Stepwise edits to a minibinder against a Leeuwenhoekiella DUF3828 protein

The target was a DUF3828 domain-containing protein from Leeuwenhoekiella, possibly a single domain of it.

Target sequence: MKKAYFIVLLLAFNVAYSQENEQEKMISRFVLDLFDKSIDPEIVFDEYISTDQEDNLKASATKRKKLVIQIIKETRKNKKDNGWLIPNPEIRKLDDPKVFPYEEVKGLSEIQLQFNTSGEFKDRIYVLTNDKETEILQYFLMSEDKMKIKSFTLFVKAKNSGWFFQY

Starting binder sequence: NLEEESLDVFDELVEAAGGEEIKQQFELMKLILEQFFKNSDNTKEDKAEILKELRGILKAYKKDPKAYTIKDSQKDFLAIKKKFG

In silico complex, binder last:
């Protein structure tokens, strides 16, 4: 009786722990698939990127999907920072991308996101670090339901002003 | 309005685009510029310089669309970003 109760508690703990890391694991897989030329860019978009289904401009949503697919294609081709898409070329070299909630590691950033990461976005921002966890390499904004990536393009202007590009 | 004139340049580039890939690139550049104007402070002088650069791109593209590549567009837009970044 106690053994079965103990096993059920262990299973429940593992399920809860796994669910807490879903966004981190999904973003890590996205980074790997982003640079995997064997995966169709449209499949990468459909699996990982949020489409704005509440937007009543359906033609605009289709146009934005095509533009994000183009961003993926260009990211794969360009080994140099092109200033707009994936600014850190070291990301493609990561075998096991380490992803954390921004609030857990924001002390690693010399740029504190000020007004556009206020309360509305604070629990939706995730970051990719280097292997040593000493530097933030990329920022991600999750959709409101946190099931997909809303933006992986952060523009930083001047000292500490940042904004996510909305596809 | 300098911002509207700058965005109109991309409408002309889209209309003149000789292929779907470069057309999509011009549309992406327009969307990025639009959001940059909304999210960044720029002086009137900076905006005038940006517009001049964009009109130069339009003129170069129309002169020889086949010679203008995706990489050329990225370099030109990066140069503009440095002026308003």
């Amino acid at each position: 009786m106690k053994k079965a109760y103990f096993i059920v508690l262990l299973l429940a703990f593992n399920v809860a722990y796994s669910q807490e890391n879903e966004q981190e694991k999904m973003i890590s897989r996205f980074v790997l698939d982003l640079f995997d030329k064997s995966i169709d860019p449209e499949i990468v978009f459909d699996e990982y990127i949020s489409t704005d289904q509440e937007d009543n401009l359906k033609a605009s949503a289709t146009k934005r999907k095509k533009l994000v697919i183009q961003i993926i294609k260009e990211t794969r081709k360009n080994k140099k920072d092109n200033g707009w898409l994936i600014p850190n070329p070291e990301i493609r070299k990561l075998d096991d991308p380490k992803v954390f909630p921004y609030e857990e590691v924001k002390g690693l950033s010399e740029i504190q996101l000020q007004f556009n990461t206020s309360g509305e976005f604070k629990d939706r921002i995730y970051v990719l670090t280097n292997d040593k966890e000493t530097e933030i390499l990329q920022y991600f904004l999750m959709s409101e339901d946190k099931m997909k990536i809303k933006s992986f393009t952060l523009f930083v202007k001047a000292k500490n002003s940042g904004w996510f590009f909305q596809y | 309005n300098l911002e509207e004139e700058s965005l109109d340049v991309f409408d002309e580039l889209v209309e003149a685009a000789g292929g779907e890939e470069i057309k999509q690139q011009f549309e992406l550049m327009k969307l990025i510029l639009e959001q940059f104007f909304k999210n960044s402070d720029n002086t009137k002088e900076d905006k005038a310089e940006i517009l001049k650069e964009l009109r130069g791109i339009l003129k170069a593209y129309k002169k020889d669309p086949k010679a203008y590549t995706i990489k050329d567009s990225q370099k030109d837009f990066l140069a503009i970003k440095k002026k308003f970044g």

No binding was measured; every structure and effect described here is a prediction.

Round 1 tested Asp41Glu+Asn42Phe in a binder loop, where both original residues only grazed target Lys157. The variant's predicted binding was on par with that of the reference, the best design so far and here the starting one. Glu41 still brushed Lys157 and Phe42 found no steady partner, suggesting that these side chains mattered little. Neither edit was kept.

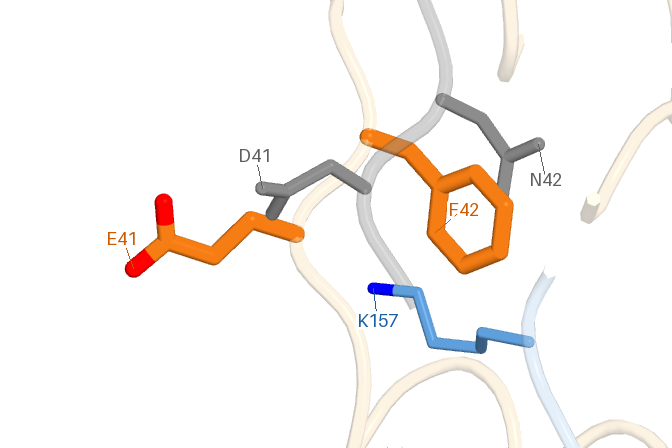
Asp41Glu+Asn42Phe beside target Lys157, with old side chains in gray, new ones in orange and target residues in blue. Throughout, dashed lines are the polar contacts of just the one model drawn; a bond that most other predictions lack is treated as absent in the text.

Round 2 tested Gln24Ser in binder helix 2, where the glutamine lightly touched target Lys66, Leu67 and Gln70. The net result was no change in predicted binding. Serine still skimmed Lys66 and Leu67, while binder Gln35 lost its packing against target Trp163 and Gln166. The long side chain at position 24 appeared dispensable, and the reference stood.

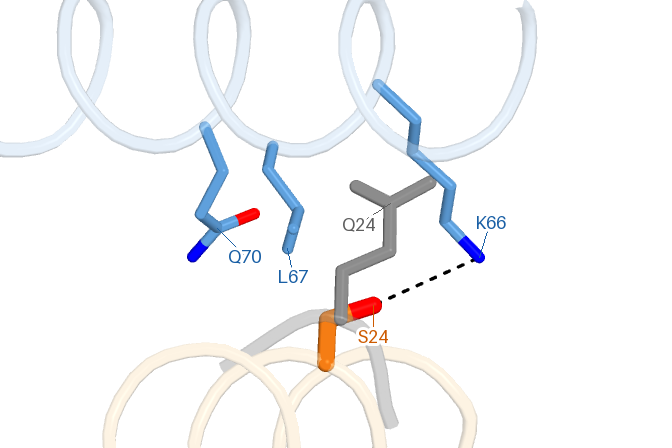
Gln24Ser with target Lys66, Leu67 and Gln70.

Round 3 tested Glu27Ala+Gln35Glu, both in helix 2. Glu27 had rested against target Lys63, while Gln35 lay against target Trp163, Phe165 and Gln166 and hydrogen-bonded to the Gln166 backbone. With this pair, predicted binding weakened sharply. No reliable bound arrangement emerged. Removing an acid beside a lysine or placing a charge among aromatic rings could each have been costly.

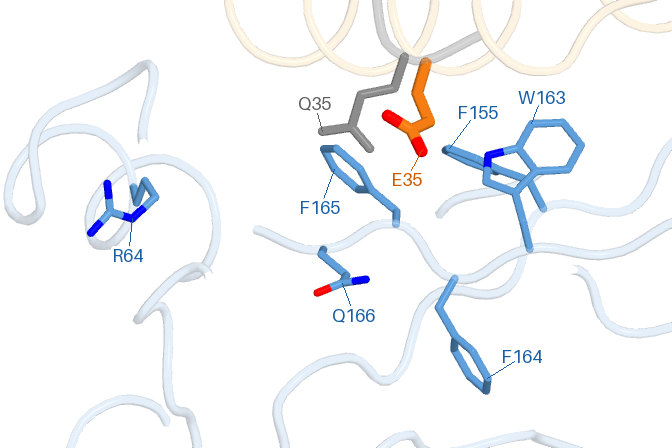
Gln35Glu with target Arg64, Phe155, Trp163, Phe164, Phe165 and Gln166.

Round 4 tested Lys81Leu in binder helix 4. The lysine had leaned on target Phe155 and hydrogen-bonded to the backbone of target Gly83. When leucine was introduced, predicted binding improved. Leu81 kept the Phe155 contact without the hydrogen bond, and target Trp84 gained a hydrogen bond from binder Gln25 and packing from binder Leu78. A nonpolar side chain probably suited this aromatic surface better than a charged one. The variant became the reference.

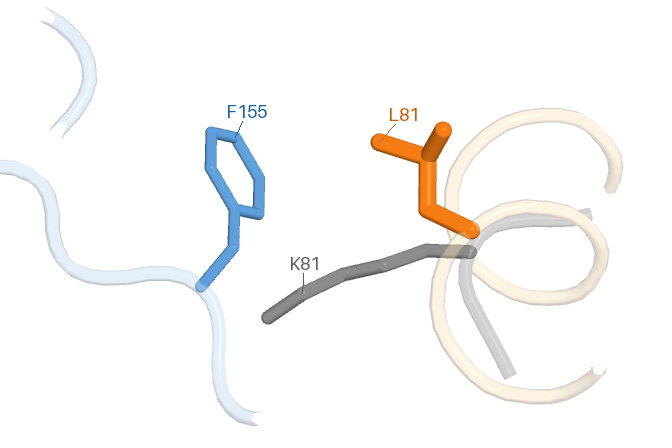
Lys81Leu with target Phe155, the old binder superimposed on the new pose.

Round 5 tested Gln24Ser+Ile32Ala in helix 2. Gln24 now sat against target Leu67, and Ile32 against target Trp84, Leu85, Phe155 and Phe165. The predicted effect on affinity was beneficial. Ser24 met target Gln70, Ala32 retained only the two phenylalanines, and binder Leu28 lost contact with Trp84. A smaller residue at 32 may have let the helix settle more comfortably. Gln24Ser alone had been neutral, but in an earlier design, so the credit remained uncertain. Both edits were carried forward.

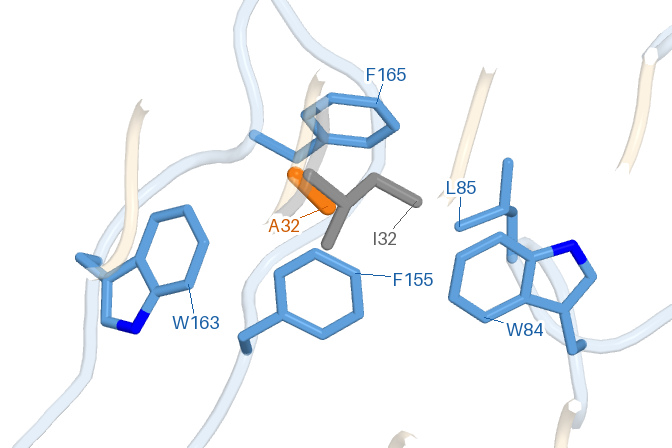
Ile32Ala with target Trp84, Leu85, Phe155, Trp163 and Phe165.

Round 6 tested Ser24Tyr+Gln25Pro, replacing a serine that touched target Gln70 and a glutamine hydrogen-bonded to target Trp84. In the prediction, this pair underperformed the reference. Tyr24 reached target Leu67 and Gln70, but Pro25 had no lasting contact, and binder Glu21 lost its salt bridge to target Lys77. Proline could not replace the hydrogen bond and may have distorted helix 2, although the bulky tyrosine could also have contributed.

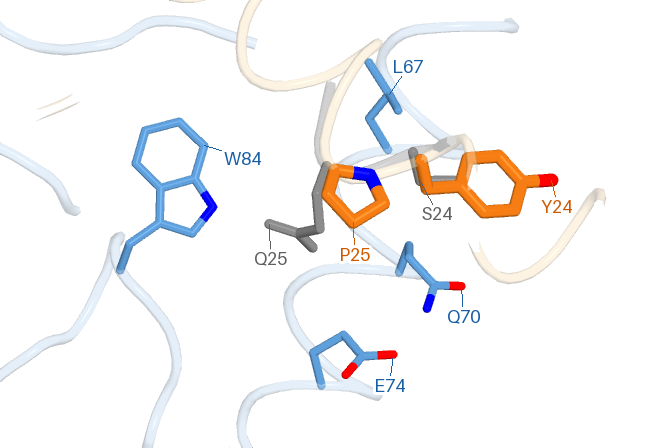
Ser24Tyr+Gln25Pro with target Leu67, Gln70, Glu74 and Trp84.

Round 7 tested Glu4Asp+Leu81Phe. Glu4, in helix 1, had no steady partner, and Leu81 by now only grazed target Trp163. This variant's computed binding was stronger than that of the reference. Asp4 formed a salt bridge with target Lys58, and Phe81 packed against target Phe155 and Trp163. Backbone hydrogen bonds also appeared, from binder Phe81 and Phe84 to target Ala158 and from binder Gly85 to target Lys157. The ring may have anchored the binder's C-terminus along this strand, though neither edit was tested alone. Both entered the reference.

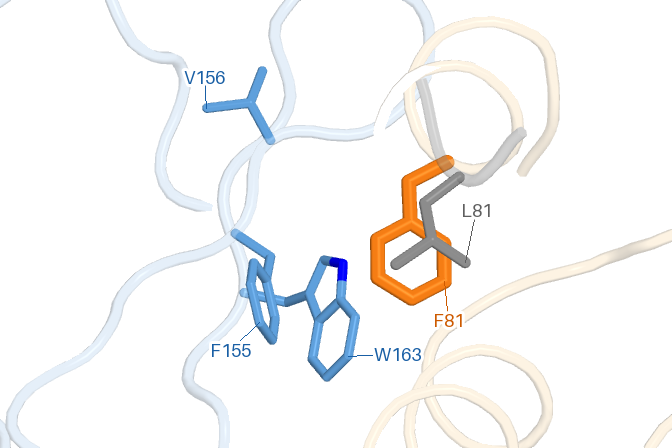
Leu81Phe with target Phe155, Val156 and Trp163.

Round 8 tested Glu21Asp+Leu28Glu in helix 2. Glu21 formed a salt bridge with target Lys77 while lying near the like-charged target Glu74, and Leu28 nestled against target Leu67, Ile71 and Phe165. The overall result was much poorer predicted binding. Asp21 preserved the salt bridge. Glu28 lost Phe165 and hydrogen-bonded to target Trp84, while binder Gln25 lost its own bond to that residue. Burying a carboxylate in a hydrophobic patch was the likelier cause, though it was not isolated.

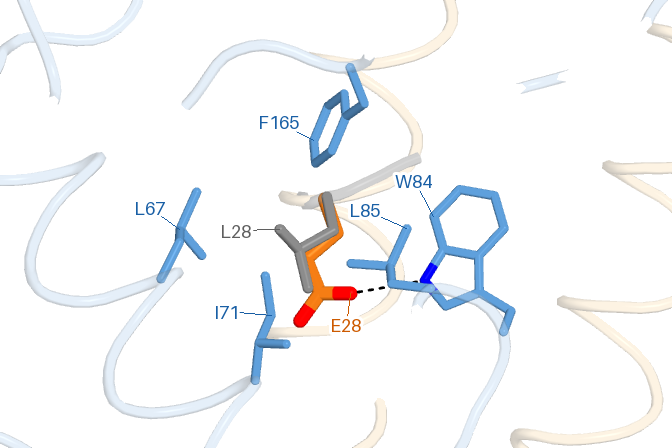
Leu28Glu with target Leu67, Ile71, Trp84, Leu85 and Phe165.

Round 9 tested Asp4Leu+Leu28Gly, replacing the partner of target Lys58 and the leucine seated on target Leu67, Ile71 and Phe165. With these edits, modelled binding weakened greatly. Leu4 made no steady contact, and Gly28 hardly reached Leu67 and Phe165. Glycine probably left a cavity and loosened the helix, and the lost salt bridge at position 4 may have added to the cost.

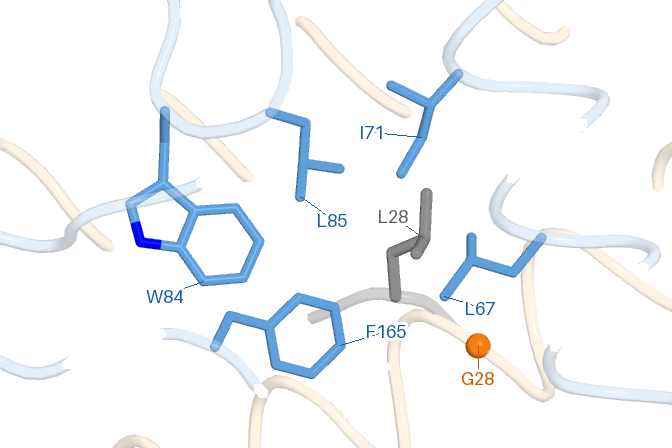
Leu28Gly with target Leu67, Ile71, Trp84, Leu85 and Phe165.

Round 10 tested Gln74Glu+Lys82Arg in helix 4. Gln74 lay against target Trp84, and Lys82 skimmed target Val156, Lys157 and Ala158. When both edits were introduced, predicted binding declined steeply. The binder's new Glu74 still touched Trp84, Arg82 had no stable partner, and binder Gln25 lost its hydrogen bond to Trp84. A charge beside the tryptophan ring may have been unfavorable, but the two edits were not separated.

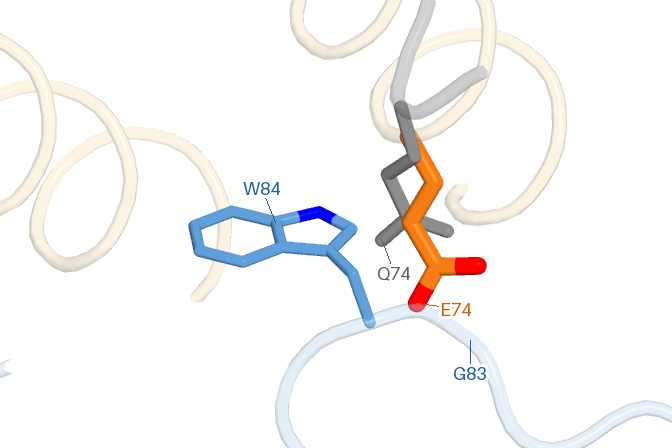
Gln74Glu with target Gly83 and Trp84.

Round 11 tested Ser24Lys+Glu34Leu in helix 2. Ser24 touched target Gln70, while Glu34 rested on target Leu57 and Lys58 and hydrogen-bonded to the Lys58 backbone. The expected effect on affinity was strongly detrimental. The complex could not be modelled with confidence. Leucine could not have made that hydrogen bond, and Lys24 would have brought positive charge near target Lys66, so either edit might have been responsible.

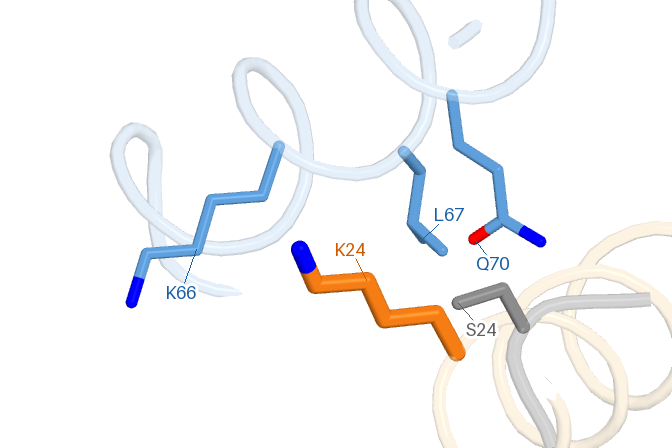
Ser24Lys with target Lys66, Leu67 and Gln70.

Round 12 tested Glu5Lys at a helix 1 position with no steady target contact. The variant fell far short of the reference in predicted binding. Lys5 had no partner either, yet binder Leu28, Ala32 and Phe36 lost their packing on target Leu67, Phe155 and Lys157, respectively, and Leu28 shifted toward target Trp84 and Leu85. Direct contacts did not explain the result. The charge reversal may have acted at a distance on this lysine-rich site, or disturbed the binder's fold.

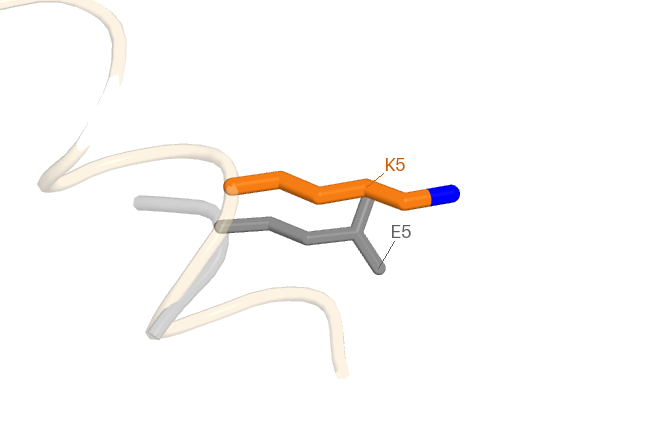
Glu5Lys, with no target residue close enough to be drawn.

Round 13 tested Glu27Leu in helix 2, where the glutamate formed a salt bridge with target Lys63 and lay against target Leu67. Predicted binding for this variant was far weaker than for the reference. Leu27 kept the Leu67 contact but lost the salt bridge, and the binder's C-terminal backbone bonds to target Lys157 and Ala158 disappeared. This single edit suggested that the acid itself mattered, consistent with round 3, in which it was also removed.

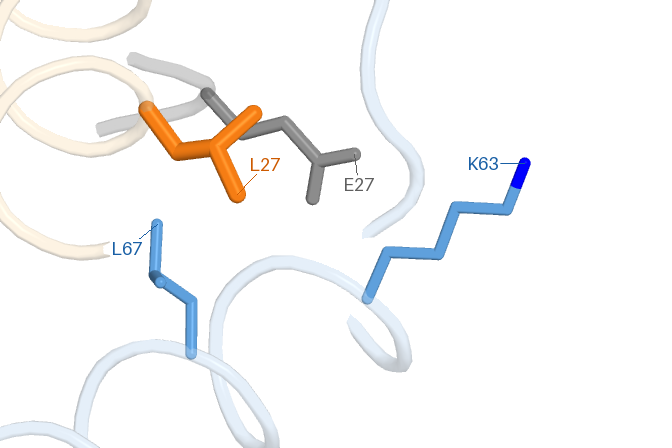
Glu27Leu with target Lys63 and Leu67.

Round 14 tested Phe77Tyr+Phe81Tyr in helix 4. Phe77 rested on target Trp84, and Phe81 on target Phe155 and Trp163, with a backbone bond to target Ala158. The outcome was markedly poorer predicted binding. Both tyrosines kept the aromatic contacts, Tyr77 adding Phe155 and Tyr81 adding target Val156. However, the bond from position 81 to Ala158 vanished, and binder Phe36 parted from target Lys157 and Trp163. One or both hydroxyls may have crowded a snug, nonpolar interface.

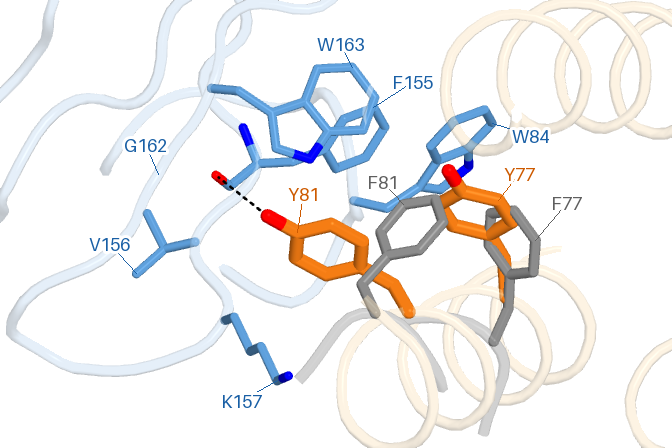
Phe77Tyr+Phe81Tyr with target Trp84, Phe155, Val156, Lys157, Gly162 and Trp163.

Round 15 tested Ser6Ala+Asp72Lys in helices 1 and 4, where neither original residue held a steady target contact. With this pair, computed binding weakened substantially. The new residues had no partners either, but binder Lys71 lost its salt bridge to target Asp81, and binder Phe77 left target Trp84. The cause was not evident from the contacts, although, as in round 12, an acid had become a lysine.

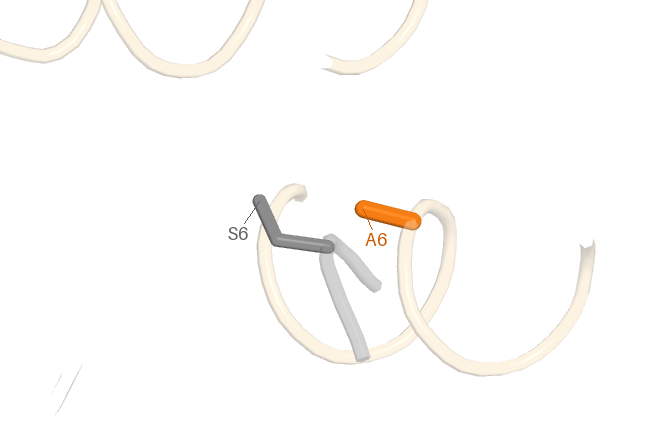
Ser6Ala, with no target residue near enough to be shown.

Round 16 tested Glu21Lys, at the helix 2 glutamate that paired with target Lys77 and lay close to target Glu74. When lysine was introduced, predicted binding declined. Lys21 packed against Glu74 without forming a salt bridge, and the pairing with Lys77 was lost, as was that of binder Lys71 with target Asp81. Relieving the repulsion from Glu74 apparently did not compensate, and the reference was retained.

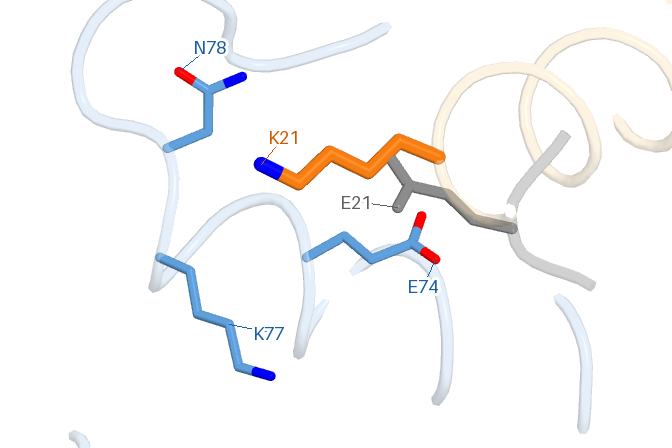
Glu21Lys with target Glu74, Lys77 and Asn78.

The best design overall was that of round 7, which differed from the start by Glu4Asp+Gln24Ser+Ile32Ala+Lys81Phe. It was predicted to bind far better than the starting binder, with a confidently modelled interface.

Final binder sequence: NLEDESLDVFDELVEAAGGEEIKSQFELMKLALEQFFKNSDNTKEDKAEILKELRGILKAYKKDPKAYTIKDSQKDFLAIFKKFG

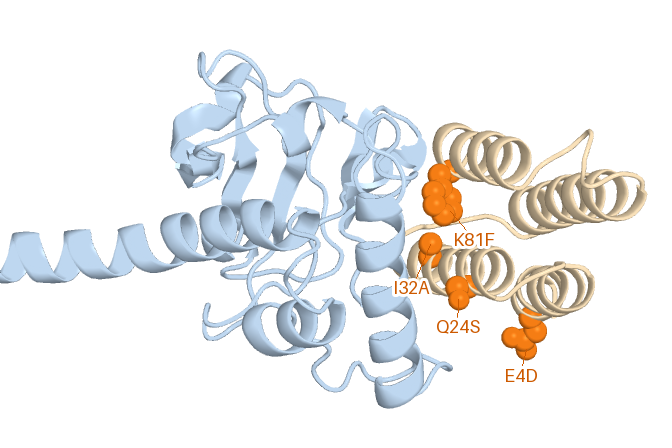
The whole final complex, with the target in pale blue, the binder in pale orange and side chains that differ from the start as orange spheres.

Taken together, the predictions favored a nonpolar center against target Leu67, Ile71, Trp84, Phe155, Trp163 and Phe165. On the binder, this meant leucine at 28, a small alanine at 32 and phenylalanines at 77 and 81, with the C-terminal backbone bonded to target Lys157 and Ala158. Neutral glutamines at binder positions 25 and 74 met target Trp84, and another at 35 met target Phe165 and Gln166. Around this center, the models favored binder acids facing target lysines: Glu27 with Lys63, Glu21 with Lys77, and Asp4 and Glu34 with Lys58. Serine sufficed at binder position 24, and the side chains at 41 and 42 appeared to matter little.

The predictions disfavored removing the binder's acid at 27 and turning its acids into lysines, even at position 5, away from the contact surface. On the less certain evidence of paired edits, they also argued against charges beside the hydrophobic center at 28, 35 or 74, glycine at 28, proline at 25, and tyrosines at 77 and 81.